# A nanobody against an EFTu-like domain

The target was the translation elongation factor EFTu-like domain-containing protein from Virgisporangium.

Target sequence: MRGDHAAIVVGVGLFKRRSQELFSIPEPAAPQSAGFRLVVSDVFVIAQRGTVVTGTVEAGVLAMGARVTIERAGRPPLTAEVAAIEMVRRTVRSAAAGDSIGLLFKGLARGEVTAGDVVRT

Starting nanobody, numbered sequentially along the chain: QVQLVESGGGSVQAGGSLRLSCAASGYTSSLYGMGWFRQAPGKEREGVAALDTRDGTTYYADSVKGRFTVSLDNAKNTVYLQMNSLKPEDTALYYCAATGDPETPLVFKEGFDYWGQGTQVTVSA

Co-folded model of the target and the binder:
């Protein structure tokens, strides 16, 4: 019932035991096949909080507080810090392949990210 | 149980404005979020705007921010979507949605428990 809103929570997909199964996280920026990858489905602006992107994690794992690269068609990639990871009905501390999540970024300006952009480490 | 009834849809030329309304009835004291989604033919339903009924925090799709405003009249249990500077790409069936889960982030359509029937908005060039 209670989620810790923007706080660190270990994430679980609908029927997955994430923290026990998946996470020996490789180096975030390394060219390892298990690096985090998410294609942005939607972008939301939350008043006085910032920008949230949604999507399903394709690969790898992401922890709250990580810095990510956002690859953008026709524009230089940018770096952003993950301030919170949200799932339906709970806040989580990390997310892995198969999870449908929202990512809140620190200081990311409106218009910097669009659907189809790729968030990765 | 909650029922949602949308109204205010219609046809307008690009640059025009419309105001959608969604009246909630039933056990509305259980609602923690209300918002608007839309679906154009051949596309997936997408979030447009939502409002946390407890603290008034608003959520907007980046594509509508600055043009659309979501608001709530608690006395009437009615959420509104003021749509200004409408574009042809805003053409869609607009659905009101609501959730009784205080932990659900309002960016996820899967977290909304109650849905209206939809009201059509058509924006001509």
């Amino acid at each position: 019932m209670r989620g810790d809103h923007a706080a660190i929570v270990v994430g679980v997909g609908l029927f997955k035991r994430r923290s026990q199964e998946l996470f020996s996280i490789p180096e975030p920026a390394a060219p390892q096949s298990a690096g985090f990858r998410l294609v942005v489905s939607d972008v939301f602006v939350i008043a006085q909080r910032g920008t949230v992107v949604t999507g399903t994690v394709e690969a790898g794992v992401l922890a709250m507080g990580a810095r990510v690269t956002i690859e953008r068609a026709g524009r230089p990639p940018l770096t952003a810090e993950v301030a919170a990871i949200e799932m339906v009905r709970r806040t989580v501390r990390s997310a892995a392949a198969g999870d449908s999540i929202g990512l809140l970024f620190k200081g990311l300006a409106r218009g910097e990210v669009t659907a189809g952009d790729v968030v990765r480490t | 149980q909650v029922q949602l009834v949308e109204s205010g849809g219609g046809s307008v030329q690009a640059g025009g404005s419309l105001r959608l309304s969604c009246a909630a009835s039933g056990y509305t004291s259980s609602l923690y979020g209300m918002g608007w989604f839309r679906q154009a033919p051949g596309k997936e339903r997408e979030g447009v705007a939502a409002l946390d009924t407890r603290d008034g925090t608003t959520y907007y799709a980046d594509s509508v921010k600055g043009r659309f405003t979501v608001s709530l009249d608690n006395a009437k249990n009615t959420v509104y979507l003021q749509m200004n500077s409408l574009k042809p790409e805003d053409t869609a069936l607009y659905y009101c949605a609501a959730t009784g889960d205080p932990e659900t982030p309002l960016v996820f359509k899967e977290g909304f428990d109650y849905w209206g029937q939809g009201t059509q908005v058509t924006v001509s060039a």

Every structure and every effect on binding here was a computer prediction, not a measurement.

## CDR3 and the target's strands

With T58->L/F108->W/G111->L, the modelled complex seemed more tightly bound. In CDR3, the larger W108 kept phenylalanine's contacts with the target's E86, M87, V88, I101 and G102 and also reached T54. L111 lay against the target's V88 and R89, which glycine had only grazed. In CDR2, L58 kept the backbone hydrogen bond to the target's A47. Extra nonpolar contact probably helped, though no single change could take the credit. All three were carried forward.

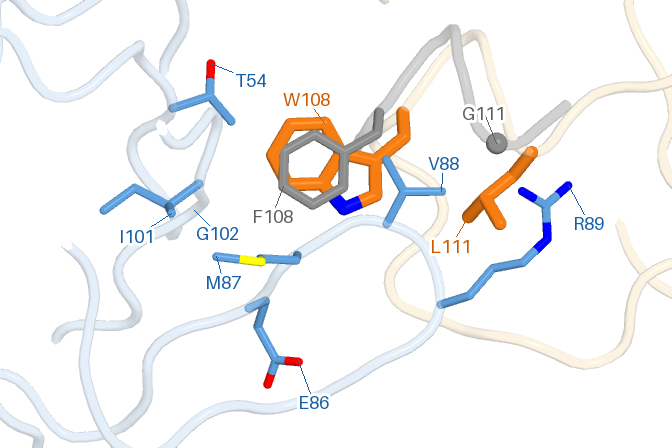
F108->W/G111->L beside the target's T54, M87, V88 and R89, with old side chains gray, new ones orange and target residues blue. In every panel, a dashed line is a polar contact in that particular model; the text counts only contacts that most of the models share.

Binding was next evaluated for P105->H in CDR3, which was predicted to help greatly. Proline had simply rested against the target's E86. Histidine hydrogen-bonded to E86 through both side chain and backbone, which proline cannot do, and also met the target's I46. The neighboring binder T104 gained contacts with E86 and V88. A polar partner for that glutamate was a likely reason, and this became the best design so far.

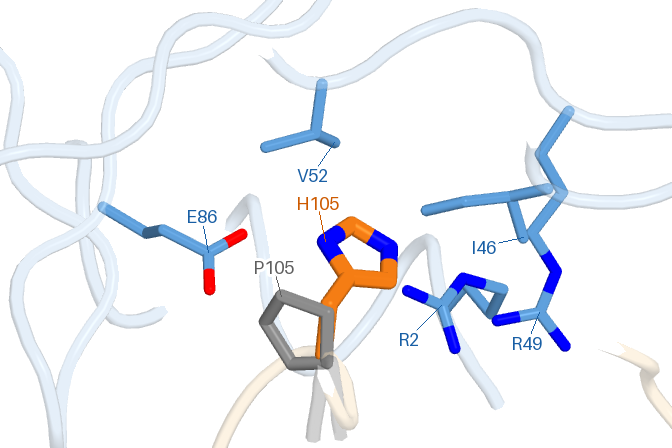
P105->H with the target's I46, V52 and E86.

The V107->Y mutant's predicted affinity stayed about the same. Valine had touched only the target's F44, while tyrosine also covered I46, V52, T54 and G102 and hydrogen-bonded to E86. But the binder's T104 lost its contacts with the target's E86 and V88, perhaps offsetting the gain. We kept valine.

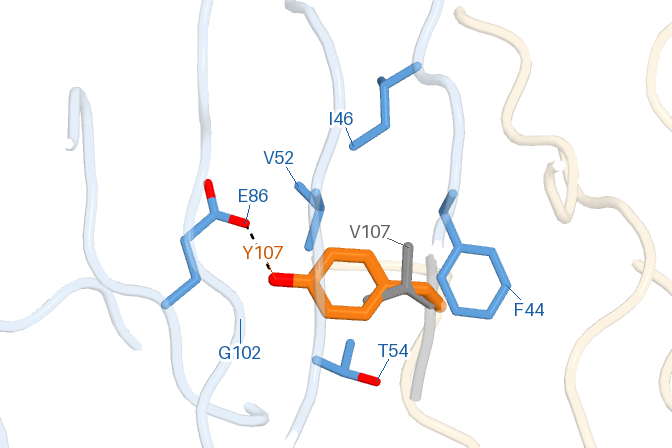
V107->Y among the target's F44, I46, V52, T54 and E86.

With T104->F/H105->E/V107->I, the predicted complex seemed far more loosely bound. T104 had hydrogen-bonded to the target's V88 backbone, whereas F104 only brushed the target's K16. E105 shifted toward the target's G13, L14 and F15, and its negative charge sat near E86, the histidine's former partner. I107 still touched the target's F44. Charge repulsion and lost hydrogen bonds were plausible causes, and the mutant was dropped.

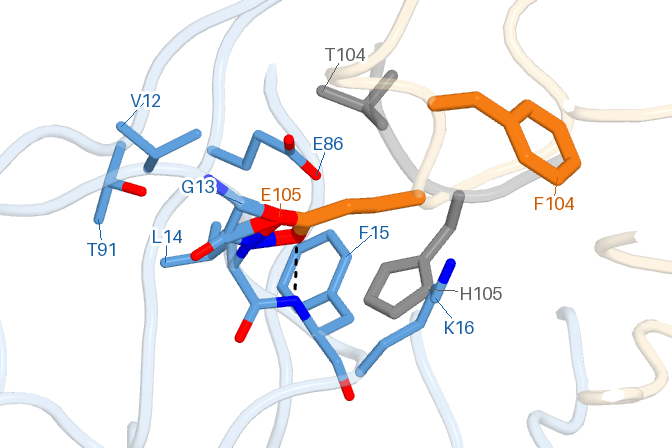
T104->F/H105->E with the target's G13, L14, F15, K16 and E86.

## CDR2, CDR3 and the target's arginines

D55->L/E103->D/L111->N was predicted to hurt binding badly. In the best design so far, the binder's D55 and E103 formed salt bridges with the target's R49 and R89 respectively, and L111 lay against V88 and R89. The changes removed one acid, shortened the other and made the leucine polar. The mutant could not be placed reliably on the target, so its new contacts were unknown.

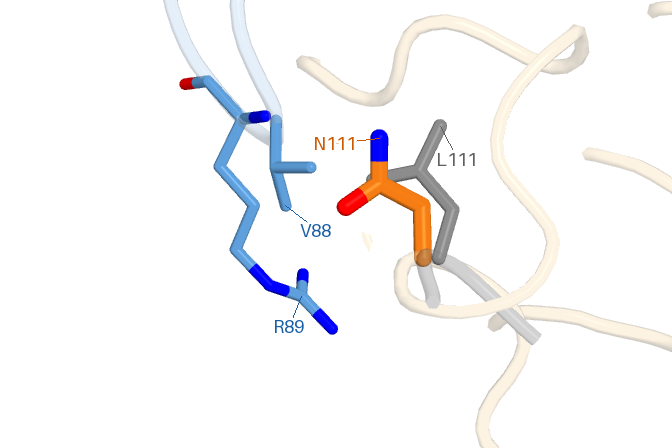
L111->N beside the target's V88 and R89.

The L58->A/Y59->K/E110->R mutant's computed affinity fell sharply, and no dependable binding arrangement emerged. The binder's L58 had bonded to the target's A47 through the backbone, Y59 had leaned on I46, and E110 had contacted V88 and R89. Adding positive charges near the target's arginines may have been costly.

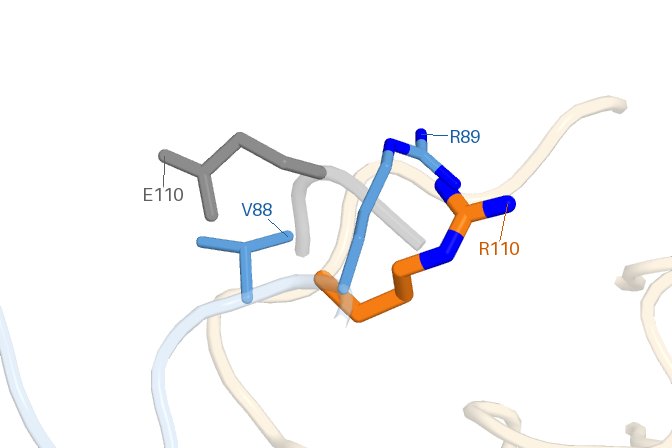
E110->R overlaid on the earlier design's pose, near the target's V88 and R89.

With T57->Y/L58->W/L111->Y, the modelled complex seemed much looser, and its geometry was uncertain. The binder's T57 had hydrogen-bonded to the target's R49, next to the backbone pairing of L58 with the target's A47. Large rings may have crowded that edge, or fitted the target's V88 less well than L111 had.

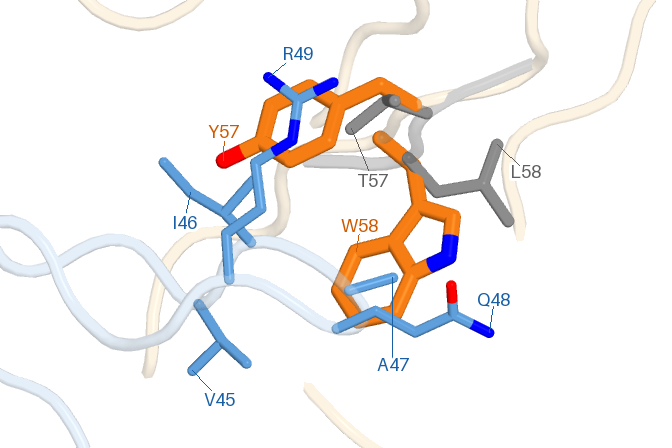
T57->Y/L58->W overlaid on the earlier design's pose, along the target's V45 to R49.

## Around the target's R89

E103->V alone was predicted to weaken binding greatly. The CDR3 glutamate's salt bridge with the target's R89 disappeared, and valine made no lasting contact. The binder's D101 picked up a bridge to R89, but its T104 let go of the target's V88 and R89.

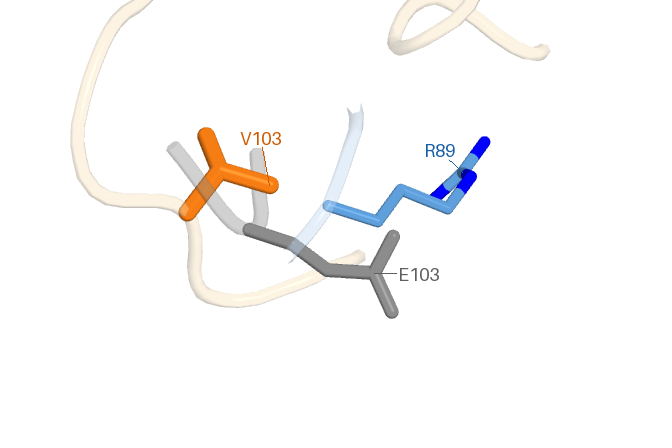
E103->V beside the target's R89.

The E103->Y mutant's expected affinity also dropped steeply. Tyrosine did rest against the target's R89, and the binder's D101 again formed a bridge there, but T104 lost the target's E86 and V88. In this version of the loop, the glutamate apparently helped hold its neighbor in place. Neither change at 103 was kept.

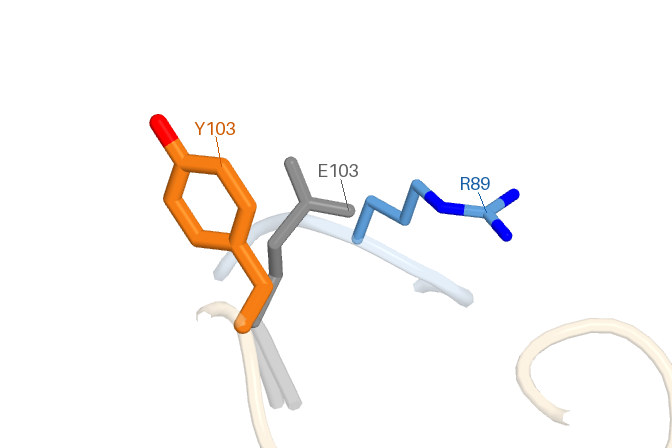
E103->Y beside the target's R89.

With T53->I/G100->S/E103->V/V107->Y, the predicted complex seemed more tightly bound. Y107 spread from the target's F44 across I46, V52, T54 and G102 and hydrogen-bonded to E86. V103 touched the target's R89, while the binder's D101 supplied the salt bridge. The binder's H105 gained a hydrogen bond to the target's M87 backbone, and T104 again lost E86 and V88.

On their own, E103->V had been predicted to hurt and V107->Y to do little. Binder positions 53 in CDR2 and 100 in CDR3 made no stable target contact before or after, so the contacts did not fully explain the result. The changes may have reshaped the loop together, and all four entered the best design so far.

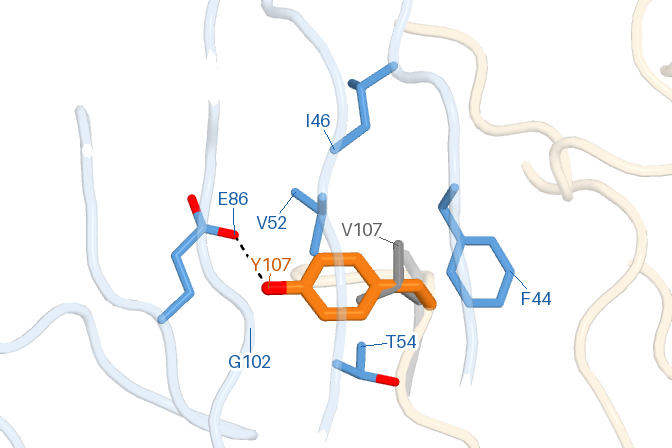
V107->Y against the target's F44, I46, V52, T54, E86 and G102.

T57->S/Y59->E/D101->A/D113->W was predicted to hurt binding severely, leaving no trustworthy placement. The binder's T57 and D113 had been only marginal contacts. Y59, however, had touched the target's I46 and hydrogen-bonded to R49, and D101 had bridged to R89, making those changes likelier suspects.

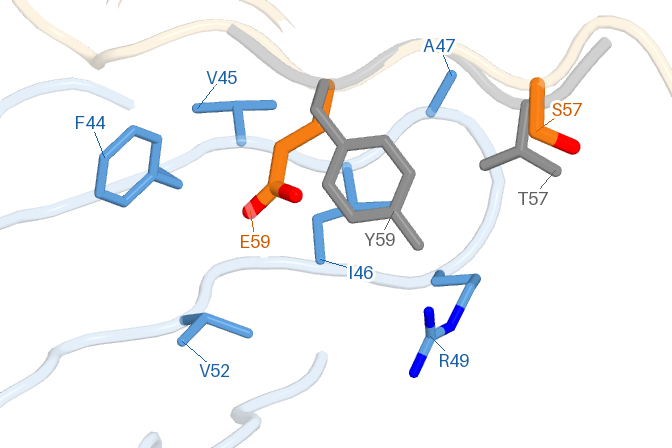
T57->S/Y59->E overlaid on the earlier design's pose, near the target's I46, A47 and R49.

The D101->N mutant's computed affinity fell steeply, and its position on the target became uncertain. Asparagine is nearly the size of aspartate but has no charge. This single change therefore suggested that, with the binder's E103 gone, the design depended on D101's salt bridge to the target's R89. The aspartate stayed.

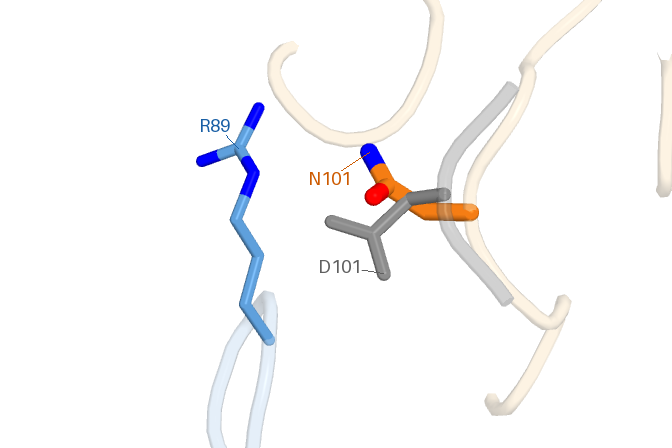
D101->N overlaid on the earlier design's pose, beside the target's R89.

## The surface from the target's F44 to E86

With T57->M/H105->F/Y107->W/E110->Y, the modelled complex seemed far looser and could not be reliably arranged. The binder's H105 had hydrogen-bonded to the target's M87 backbone and T91, which a phenylalanine side chain cannot do. Tryptophan lacked the hydroxyl that Y107 could offer the target's E86. Those losses may have mattered, as may the new ring at binder position 110, beside the target's V88.

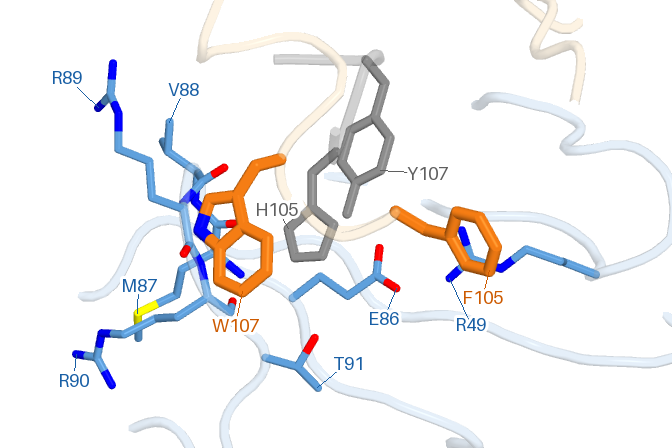
H105->F/Y107->W overlaid on the earlier design's pose, with the target's E86, M87, R90 and T91.

L58->V/D101->A/Y107->R/L111->K was predicted to damage binding greatly, again without a credible placement. It removed the acid facing the target's R89 and put positive charges where the binder's Y107 and L111 had covered the target's F44, V52 and V88. Losing D101 might alone have been enough.

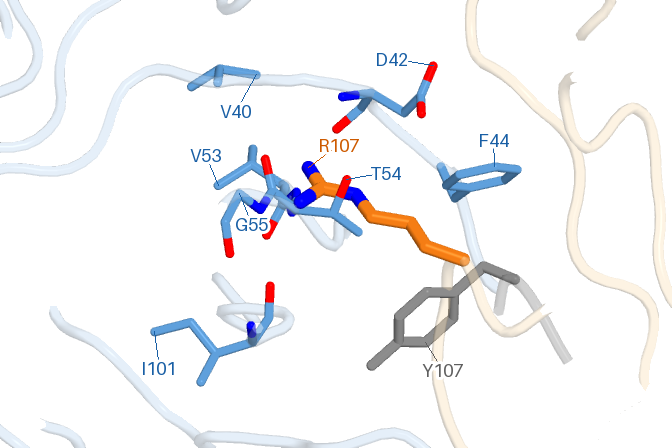
Y107->R overlaid on the earlier design's pose, near the target's D42, F44 and T54.

The Y59->R/Y107->R/D113->V mutant's predicted affinity decreased sharply, and its contacts could not be assigned. Both binder tyrosines had combined nonpolar contact with a hydrogen bond. Arginine at 59 may have repelled the target's R49, and at 107 it probably suited the greasy patch poorly despite the target's nearby E86.

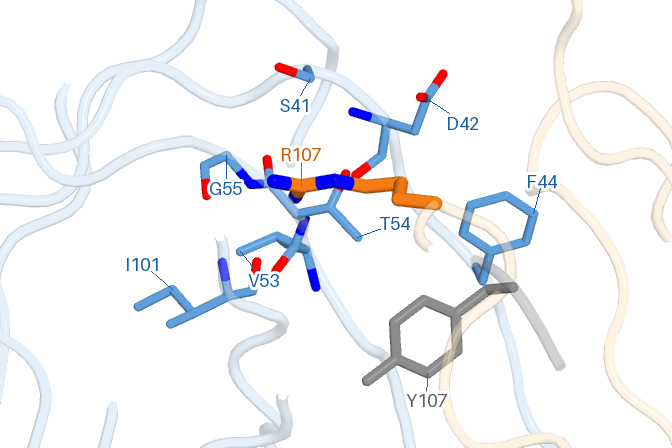
Y107->R overlaid on the earlier design's pose, with the target's F44, T54 and I101.

With Y59->W/Y107->W/E110->Y/L111->K, the computed complex seemed much more loosely bound, with no settled orientation. Staying aromatic at binder positions 59 and 107 did not rescue this combination. The lost hydroxyls, the added bulk or a lysine beside the target's V88 could each have contributed. The best design so far stood.

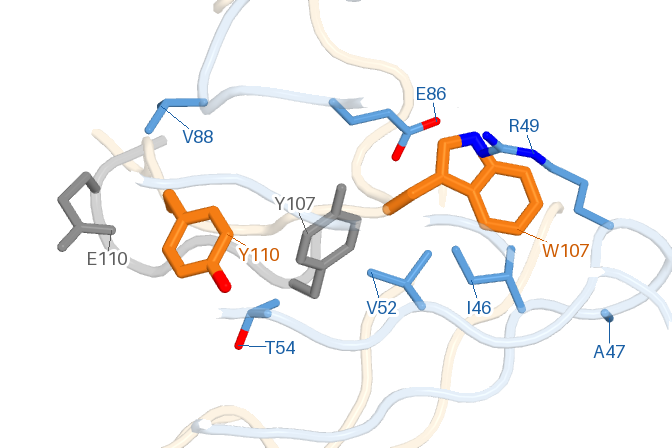
Y107->W/E110->Y overlaid on the earlier design's pose, near the target's I46, V52, E86 and V88.

## The whole interface

The best design overall carried T53->I/T58->L/G100->S/E103->V/P105->H/V107->Y/F108->W/G111->L. It was predicted to bind far better than the start, with a confidently modelled interface.

Final sequence: QVQLVESGGGSVQAGGSLRLSCAASGYTSSLYGMGWFRQAPGKEREGVAALDIRDGTLYYADSVKGRFTVSLDNAKNTVYLQMNSLKPEDTALYYCAATSDPVTHLYWKELFDYWGQGTQVTVSA

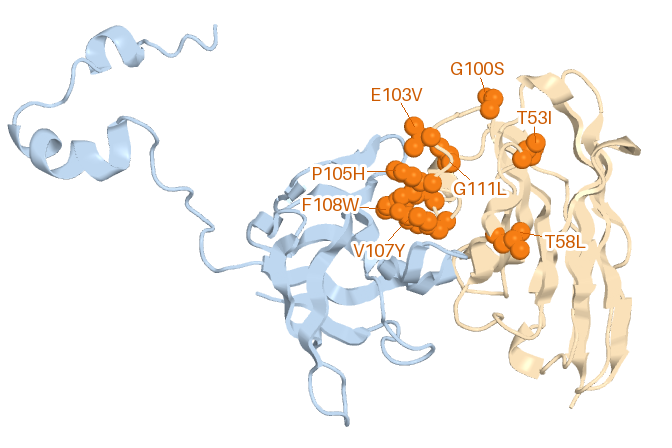
The final complex, with the target pale blue, the binder pale orange and side chains that differ from the start as orange spheres.

So what did this target want? The predictions favored a binder whose backbone at 58, 60 and 62 paired with the target's A47, V45 and V43, with Y59 reaching the target's I46 and R49.

In CDR3, they favored histidine at 105, hydrogen-bonding around the target's E86 and M87, and an acid facing the target's R89, ultimately D101. Single changes supported both points. With evidence only from combinations, they favored Y107 over the target's F44, I46 and V52, W108 against M87, V88 and I101, and L111 against V88.

They disfavored removing the acid that held the target's R89, unless other loop changes compensated. Mutants that put positive charges at binder positions 59, 107, 110 or 111, replaced H105, or added bulky rings in CDR2 also fared poorly, though none of those changes was tested alone.